User: What surface of the target does this nanobody cover? The target is a bacterial four helix bundle protein.

Target: MNTVRSYKDLIVWQKSIDLVVLVYAATKQFPSDERFGLSSQMQRASVSIAANIAEGHGRGTRSDYAHFLDMANGSVAEVETILTIARKLSHCSSEQCSTIEKQLSEIGKMLGVLRAKLRPRA

Starting nanobody: EVQLVESGGGLVQAGGSLRLSCAASGSISSILEMGWYRQAPGKQRVVVASIFDDGIAFYSNSVKGRFTISRDNAKNTVYLQMNSLKPEDTAVYYCWLWDDDLNMYWGQGTQVTVSS

Here is the predicted structure of the unmutated complex.
């Protein structure tokens, strides 16, 4: 009945995986000059969001979990920054950029709530 | 020990509505997050919606605008109002909760069947 907890059951992790897929689809349309620039950076940062959520979930203390969620939140900011740059350079369509922005905002909100609730007790 | 009991499932025509309930009982510390996932036969479980103790709610894209999650903290109960149901929503719906001590609990599920 009550099973061992898995990070795969966290809605924030599942949404982060979906974000990675959106980022890979969008970065495929970036100019080839960005293959080792913005495309690579955005892809790595998006994977780091999901990876840090999973790592924090497995650590076993509230403090360690909160620390990894802080790192995931930093990666959210990195993806958001790269998206802003890509938009200003017209590397992605308005629709793709908007879709990624909405997903990123939702993940950031979820991370914010979790981080606040997991802060160390005095 | 914590137990989660779902109710409210059943058979409904496409376009109809159902309201699922899930009550938590037992020795529960403060509940951080409650939610629902669903699993259709032969498929992997899929997250549906979740809600935190302050009422902030999140939805999968497949149910946004049609489903509403809510909770009653005094009763340790979460609800899922499902409107505009489609045959694709047919699944066993499971509730879960996550307490402040990072313990996670799952219910036994309730069947929802949407006929065309």
């Amino acid at each position: 009945m009550n099973t061992v907890r898995s990070y795969k059951d966290l809605i924030v992790w599942q949404k982060s995986i979906d974000l990675v897929v959106l980022v890979y689809a969008a970065t495929k349309q970036f100019p080839s000059d960005e293959r080792f620039g913005l495309s690579s950076q955005m892809q790595r940062a998006s994977v780091s969001i999901a990876a840090n959520i999973a790592e924090g979930h497995g650590r076993g203390t509230r403090s360690d979990y909160a620390h990894f969620l802080d790192m995931a939140n930093g990666s959210v900011a990195e993806v958001e920054t790269i998206l802003t740059i890509a938009r200003k350079l017209s590397h992605c369509s308005s629709e793709q950029c908007s879709t990624i922005e909405k997903q990123l905002s939702e993940i950031g909100k979820m991370l914010g709530v979790l981080r606040a609730k997991l802060r160390p007790r005095a | 020990e914590v137990q989660l009991v779902e109710s409210g499932g059943g058979l409904v025509q496409a376009g109809g509505s159902l309201r699922l309930s899930c009550a938590a009982s037992g020795s529960i510390s403060s509940i951080l997050e409650m939610g629902w996932y669903r699993q259709a036969p032969g498929k992997q479980r899929v997250v549906v919606a979740s809600i935190f103790d302050d009422g902030i709610a999140f939805y999968s894209n497949s149910v946004k605008g049609r489903f509403t999650i809510s909770r009653d903290n005094a009763k340790n109960t979460v609800y899922l109002q499902m409107n505009s149901l489609k045959p694709e929503d047919t699944a066993v719906y499971y509730c879960w909760l996550w307490d402040d001590d990072l313990n996670m609990y799952w219910g036994q599920g309730t069947q929802v069947t949407v006929s065309s």

Model: It covers a mostly helical face. Target residues L10, I11, Y65, M110, V113, L114 and L118 form a nonpolar patch, bordered by charged D9, K15, R62, E106, K109 and K117 and by the N-terminal loop. Both chains are numbered sequentially, without an antibody numbering scheme. All structures and rankings here are computed, so any statement about binding is a prediction rather than a measurement.

User: Call the best design so far the parent. In CDR2, I56 rests against target V113. What does I56->Y do?

Model: The mutant ranks lower. It has no reliable modelled pose, so the contacts offer no explanation, and the parent stays.

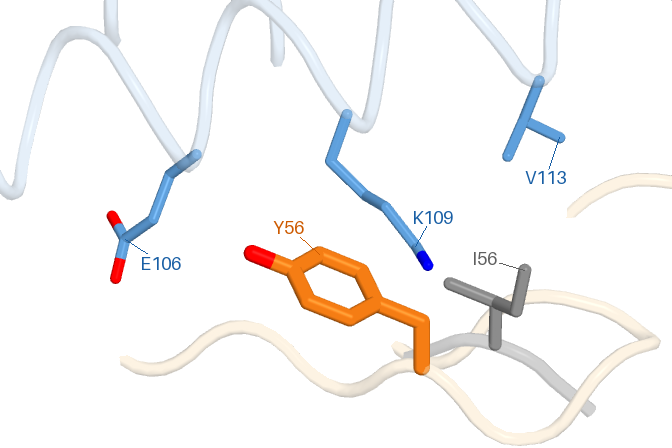
I56->Y near target E106, K109 and V113, with the old side chain gray, the new one orange and target residues blue. Throughout, dashed lines are the polar contacts of just the one model drawn; only those that persist from model to model count as bonds in the text.

User: D54, also in CDR2, only grazes target K117. What about D54->Y?

Model: This also ranks lower, with no dependable placement. Losing a negative charge near a lysine may matter, as may the added bulk.

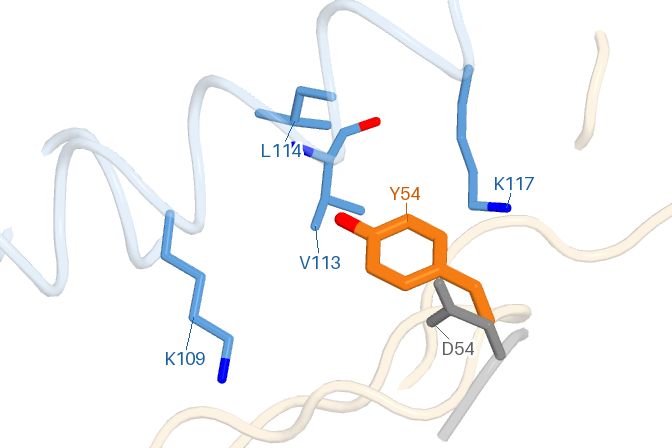
D54->Y laid onto the parent's pose, beside target K109, V113, L114 and K117.

User: And I56->R + F58->L? These CDR2 residues touch the target at V113 and at K109 and M110, respectively.

Model: The pair ranks lower and leaves the pose uncertain. It adds a positive charge near target K109 and removes an aromatic ring, and either could be responsible.

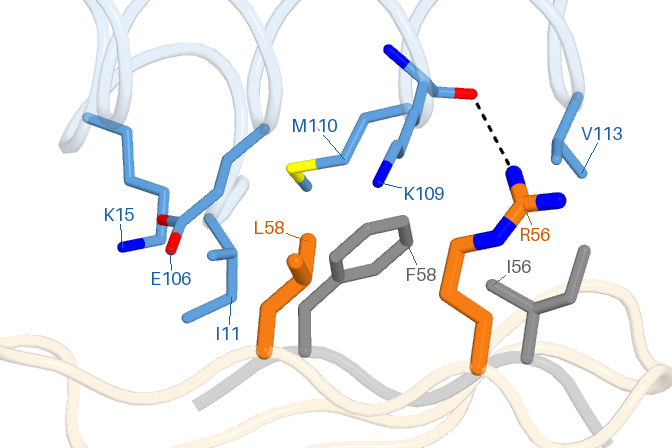
I56->R + F58->L with target I11, K15, E106, K109, M110 and V113.

User: M104 in CDR3 brushes target T3 and D9. How does M104->S fare?

Model: It ranks higher and becomes the parent. The serine hydrogen-bonds to target D9 and the backbone of V4. The pose shifts: framework R45 loses its salt bridge to D9, while framework Y37 bonds to the D9 backbone and meets target I11 and Q14. A small polar side chain probably lets the nanobody settle closer to the N-terminal loop.

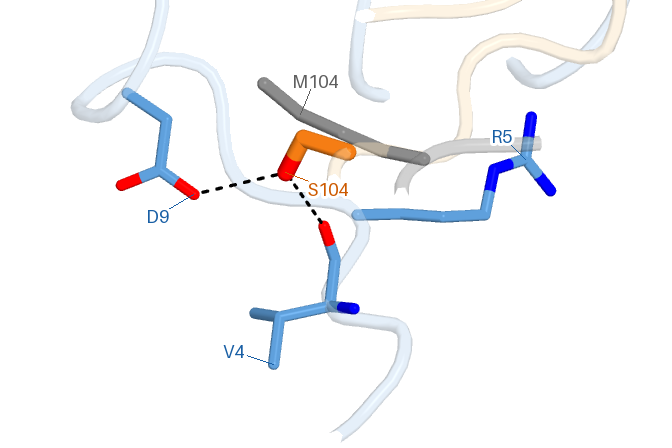
M104->S beside target V4, R5 and D9.

User: F58 now lies against target E106, K109 and M110. What about F58->L alone?

Model: That ranks far lower, and no convincing complex emerges. Leucine is still hydrophobic, but probably cannot cover the surface that the flat ring does.

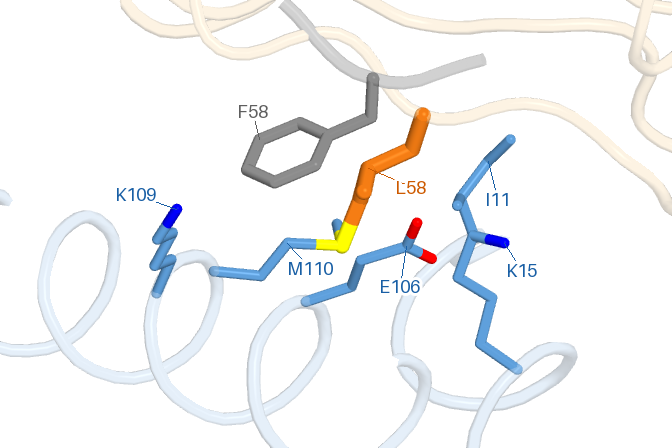
F58->L with target I11, K15, E106, K109 and M110.

User: What about I56->Y + D100->T? I56 now only skims target V113, while D100 in CDR3 holds target R62 through a salt bridge and a backbone hydrogen bond.

Model: Together they rank higher, and both carry forward. Y56 lies against target K109 and M110, and T100 against K117. The nanobody's L32, D54 and F58 gain target L118, V113 and I11, respectively, although Y37 loses its packing with I11 and Q14, and F58 leaves K109. The new packing may outweigh the lost salt bridge. Neither mutation can take the credit alone, and since I56->Y ranks lower on the starting design, its effect seems to depend on context.

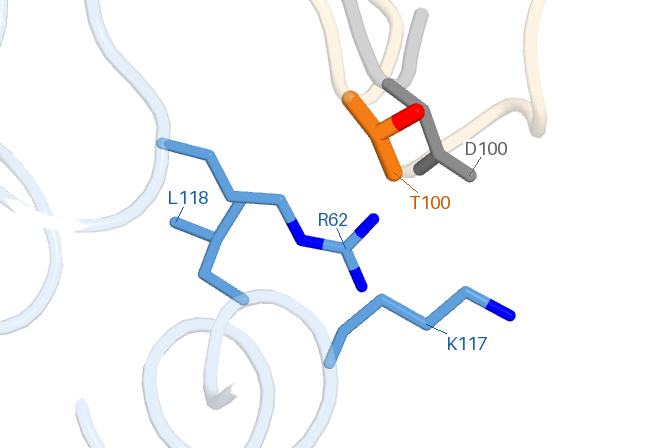
D100->T near target R62, K117 and L118.

User: In this parent, S104 makes only light contact with target T3 and V4. What does S104->F do?

Model: The mutant ranks far lower, without a trustworthy pose. As with the original methionine, a large side chain may crowd the target's N-terminal loop.

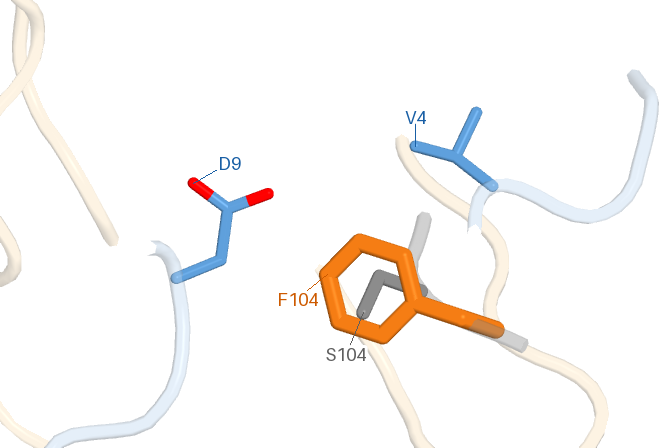
S104->F beside target V4 and D9.

User: Consider S30->G + L102->K. S30 in CDR1 hydrogen-bonds to target K117. L102 in CDR3 touches target H57, G60 and Y65, with a backbone hydrogen bond to H57.

Model: This combination ranks far lower. G30 keeps no consistent contact, and the nanobody's L32 loses target L118. K102 still meets H57 and Y65 and bonds to the backbone of target R59. The missing serine hydroxyl could be costly, as could a lysine near target R59 and R62, but the two effects cannot be separated.

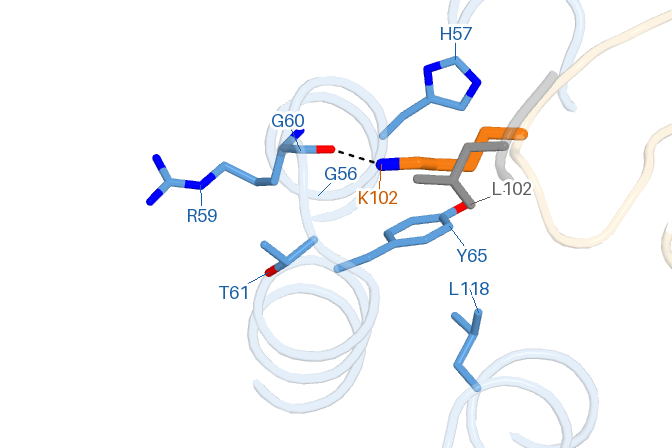
L102->K among target H57, R59, G60, T61, Y65 and L118.

User: D53 in CDR2 leans on target K117 and forms a salt bridge with it, and S104 still brushes T3 and V4. What about D53->R + S104->N?

Model: The ranking is far lower and the placement unresolved. Arginine would replace attraction to K117 with repulsion, a plausible cause, though asparagine may also be too large at 104.

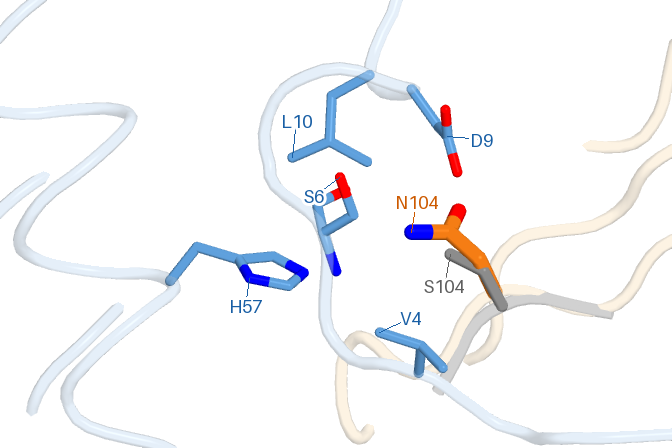
S104->N laid onto the parent's pose, near target V4, S6, D9, L10 and H57.

User: And D54->Y + F58->W? D54 now contacts target V113, and F58 contacts I11, K15 and M110.

Model: This mutant ranks far lower. Y54 keeps V113, and W58 keeps the old partners and adds E106. The nanobody's N103 and W106 gain target R5 and V4, respectively, while L102 loses its backbone bond to H57. These contacts do not explain the drop. D54->Y already ranks lower alone on the starting design, so tryptophan need not be the cause.

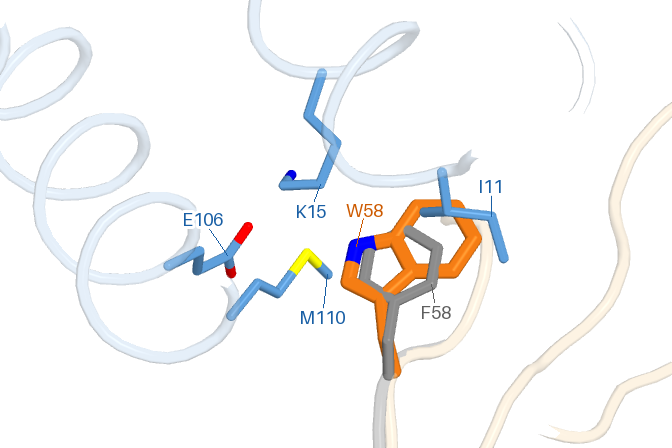
F58->W with target I11, K15, E106 and M110.

User: W96 in CDR3 covers target D9, L10 and I11. What happens with W96->E?

Model: It ranks far lower, with no credible docked arrangement. Glutamate would strip the cover from two nonpolar residues and put a negative charge beside D9, both likely penalties.

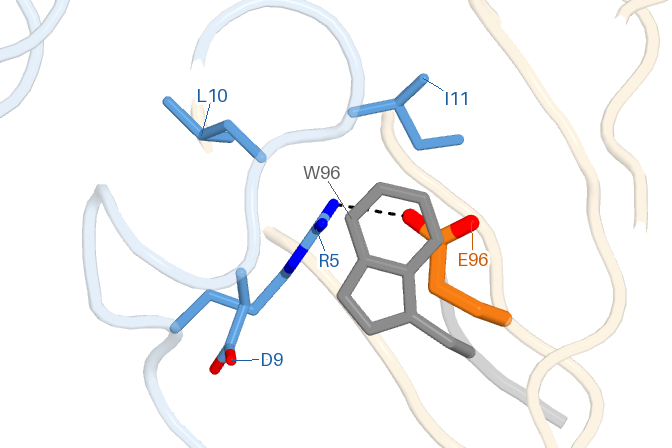
W96->E beside target R5, D9, L10 and I11.

User: W98, in the same loop, sits against target L10, Y65 and L114. What about W98->E?

Model: It too ranks far lower. E98 forms a salt bridge with target R5 and the pose shifts. Some contacts appear, including the nanobody's Y56 with target V113, but F52 loses M110, D54 loses V113, and Y37 loses its hydrogen bond to Q14. An ion pair at the edge apparently cannot replace a large ring in the nonpolar center.

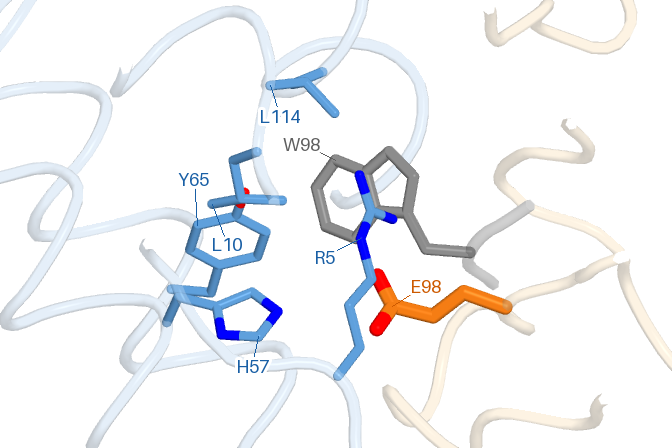
W98->E with target R5, L10, H57, Y65 and L114.

User: How does F58->L fare on this parent, where the ring meets target I11, K15 and M110?

Model: Again it ranks far lower and yields no reliable pose. The same outcome on two parents strengthens the inference that this site needs a ring.

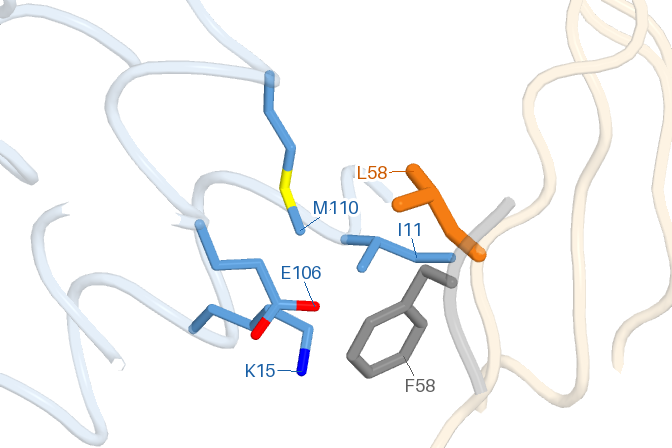
F58->L near target I11, K15, E106 and M110.

User: F52 in CDR2 nestles against target M110, V113 and L114. What does F52->M do?

Model: The ranking is about level, so the parent keeps F52. Methionine reaches the same partners, suggesting that a flexible hydrophobic chain can substitute here. Elsewhere, the nanobody's Y37 and L102 gain target I11 and T61, respectively, while F58 loses M110 and the hydrogen bonds from L102 to H57 and W106 to D9 disappear.

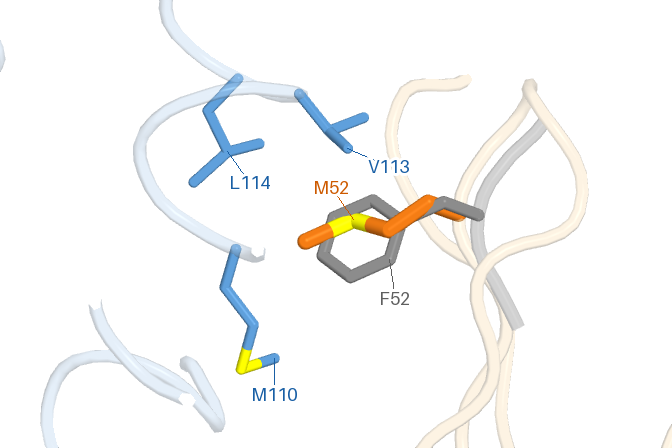
F52->M against target M110, V113 and L114.

User: What about D54->E + S104->R? D54 touches target V113, and S104 lightly meets T3 and V4.

Model: The pair ranks far lower, and its pose is undetermined. A long arginine near target R5 fits the pattern of larger residues faring poorly at 104, but the glutamate may contribute.

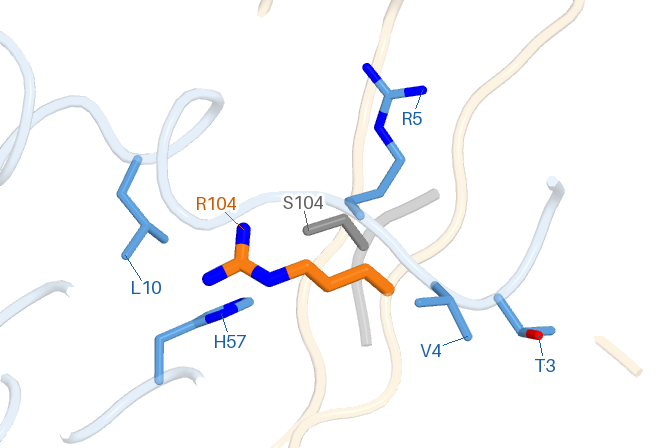
S104->R near target T3, V4, R5, L10 and H57.

User: And F58->Y, at the ring touching target I11, K15 and M110?

Model: This ranks higher and becomes the parent. Y58 retains those contacts and also reaches E106. Tyrosine preserves the flat ring, and its hydroxyl probably suits the charged border of the patch, although no specific hydrogen bond is evident.

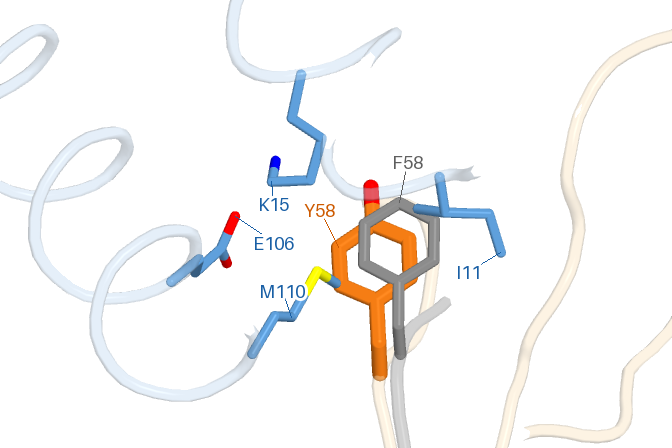
F58->Y with target I11, K15, E106 and M110.

User: In CDR3, L102 rests on target G60 and Y65, and N103 grazes V4 and R5. What about L102->Y + N103->L?

Model: The mutant ranks far lower, with no well-defined complex, so the parent stays. Tyrosine may be too bulky there, or leucine may suit the polar loop poorly.

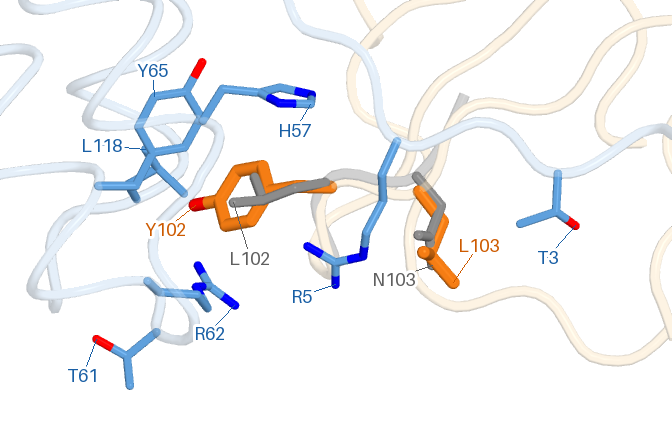
L102->Y + N103->L near target T3, R5, H57, T61, R62, Y65 and L118.

User: Which design is best overall, and what does this target want?

Model: The best carries I56->Y + F58->Y + D100->T + M104->S. It ranks far higher than the start, and its predicted interface is moderately confident.

Final nanobody: EVQLVESGGGLVQAGGSLRLSCAASGSISSILEMGWYRQAPGKQRVVVASIFDDGYAYYSNSVKGRFTISRDNAKNTVYLQMNSLKPEDTAVYYCWLWDTDLNSYWGQGTQVTVSS

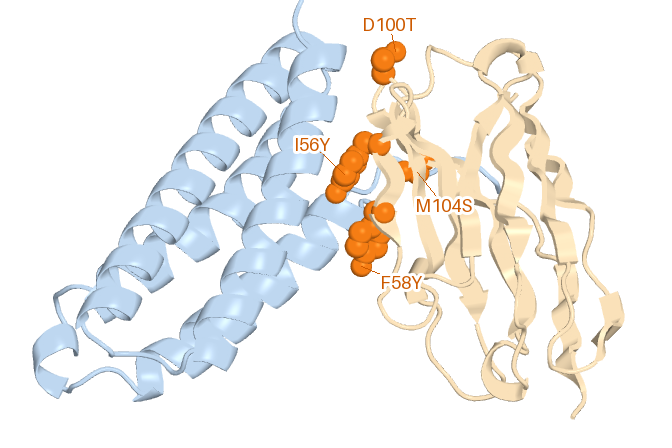
The final complex, with the target pale blue, the nanobody pale orange and side chains that differ from the start as orange spheres.

The predictions favor large hydrophobic side chains over the nonpolar patch. The nanobody's W96 covers target D9, L10 and I11, and W98 covers L10, Y65 and L114. Position 52 takes phenylalanine or methionine against target M110, V113 and L114. Position 58 favors an aromatic ring, with tyrosine the best tried, spanning target I11, K15, E106 and M110.

At the edge, they favor a small serine at 104, whose backbone ends up hydrogen-bonded to target V4. Y56 and T100 are supported as a pair, finishing against target K109 and against R62 and L118, respectively. The nanobody's S30 and D53 hold target K117, and L102 rests on G60 and Y65, though these positions are only changed in paired mutations.

The predictions argue against glutamate at 96 or 98, leucine at 58, tyrosine at 54 and bulk at 104. More tentatively, they discourage new positive charges near the target's lysines and arginines.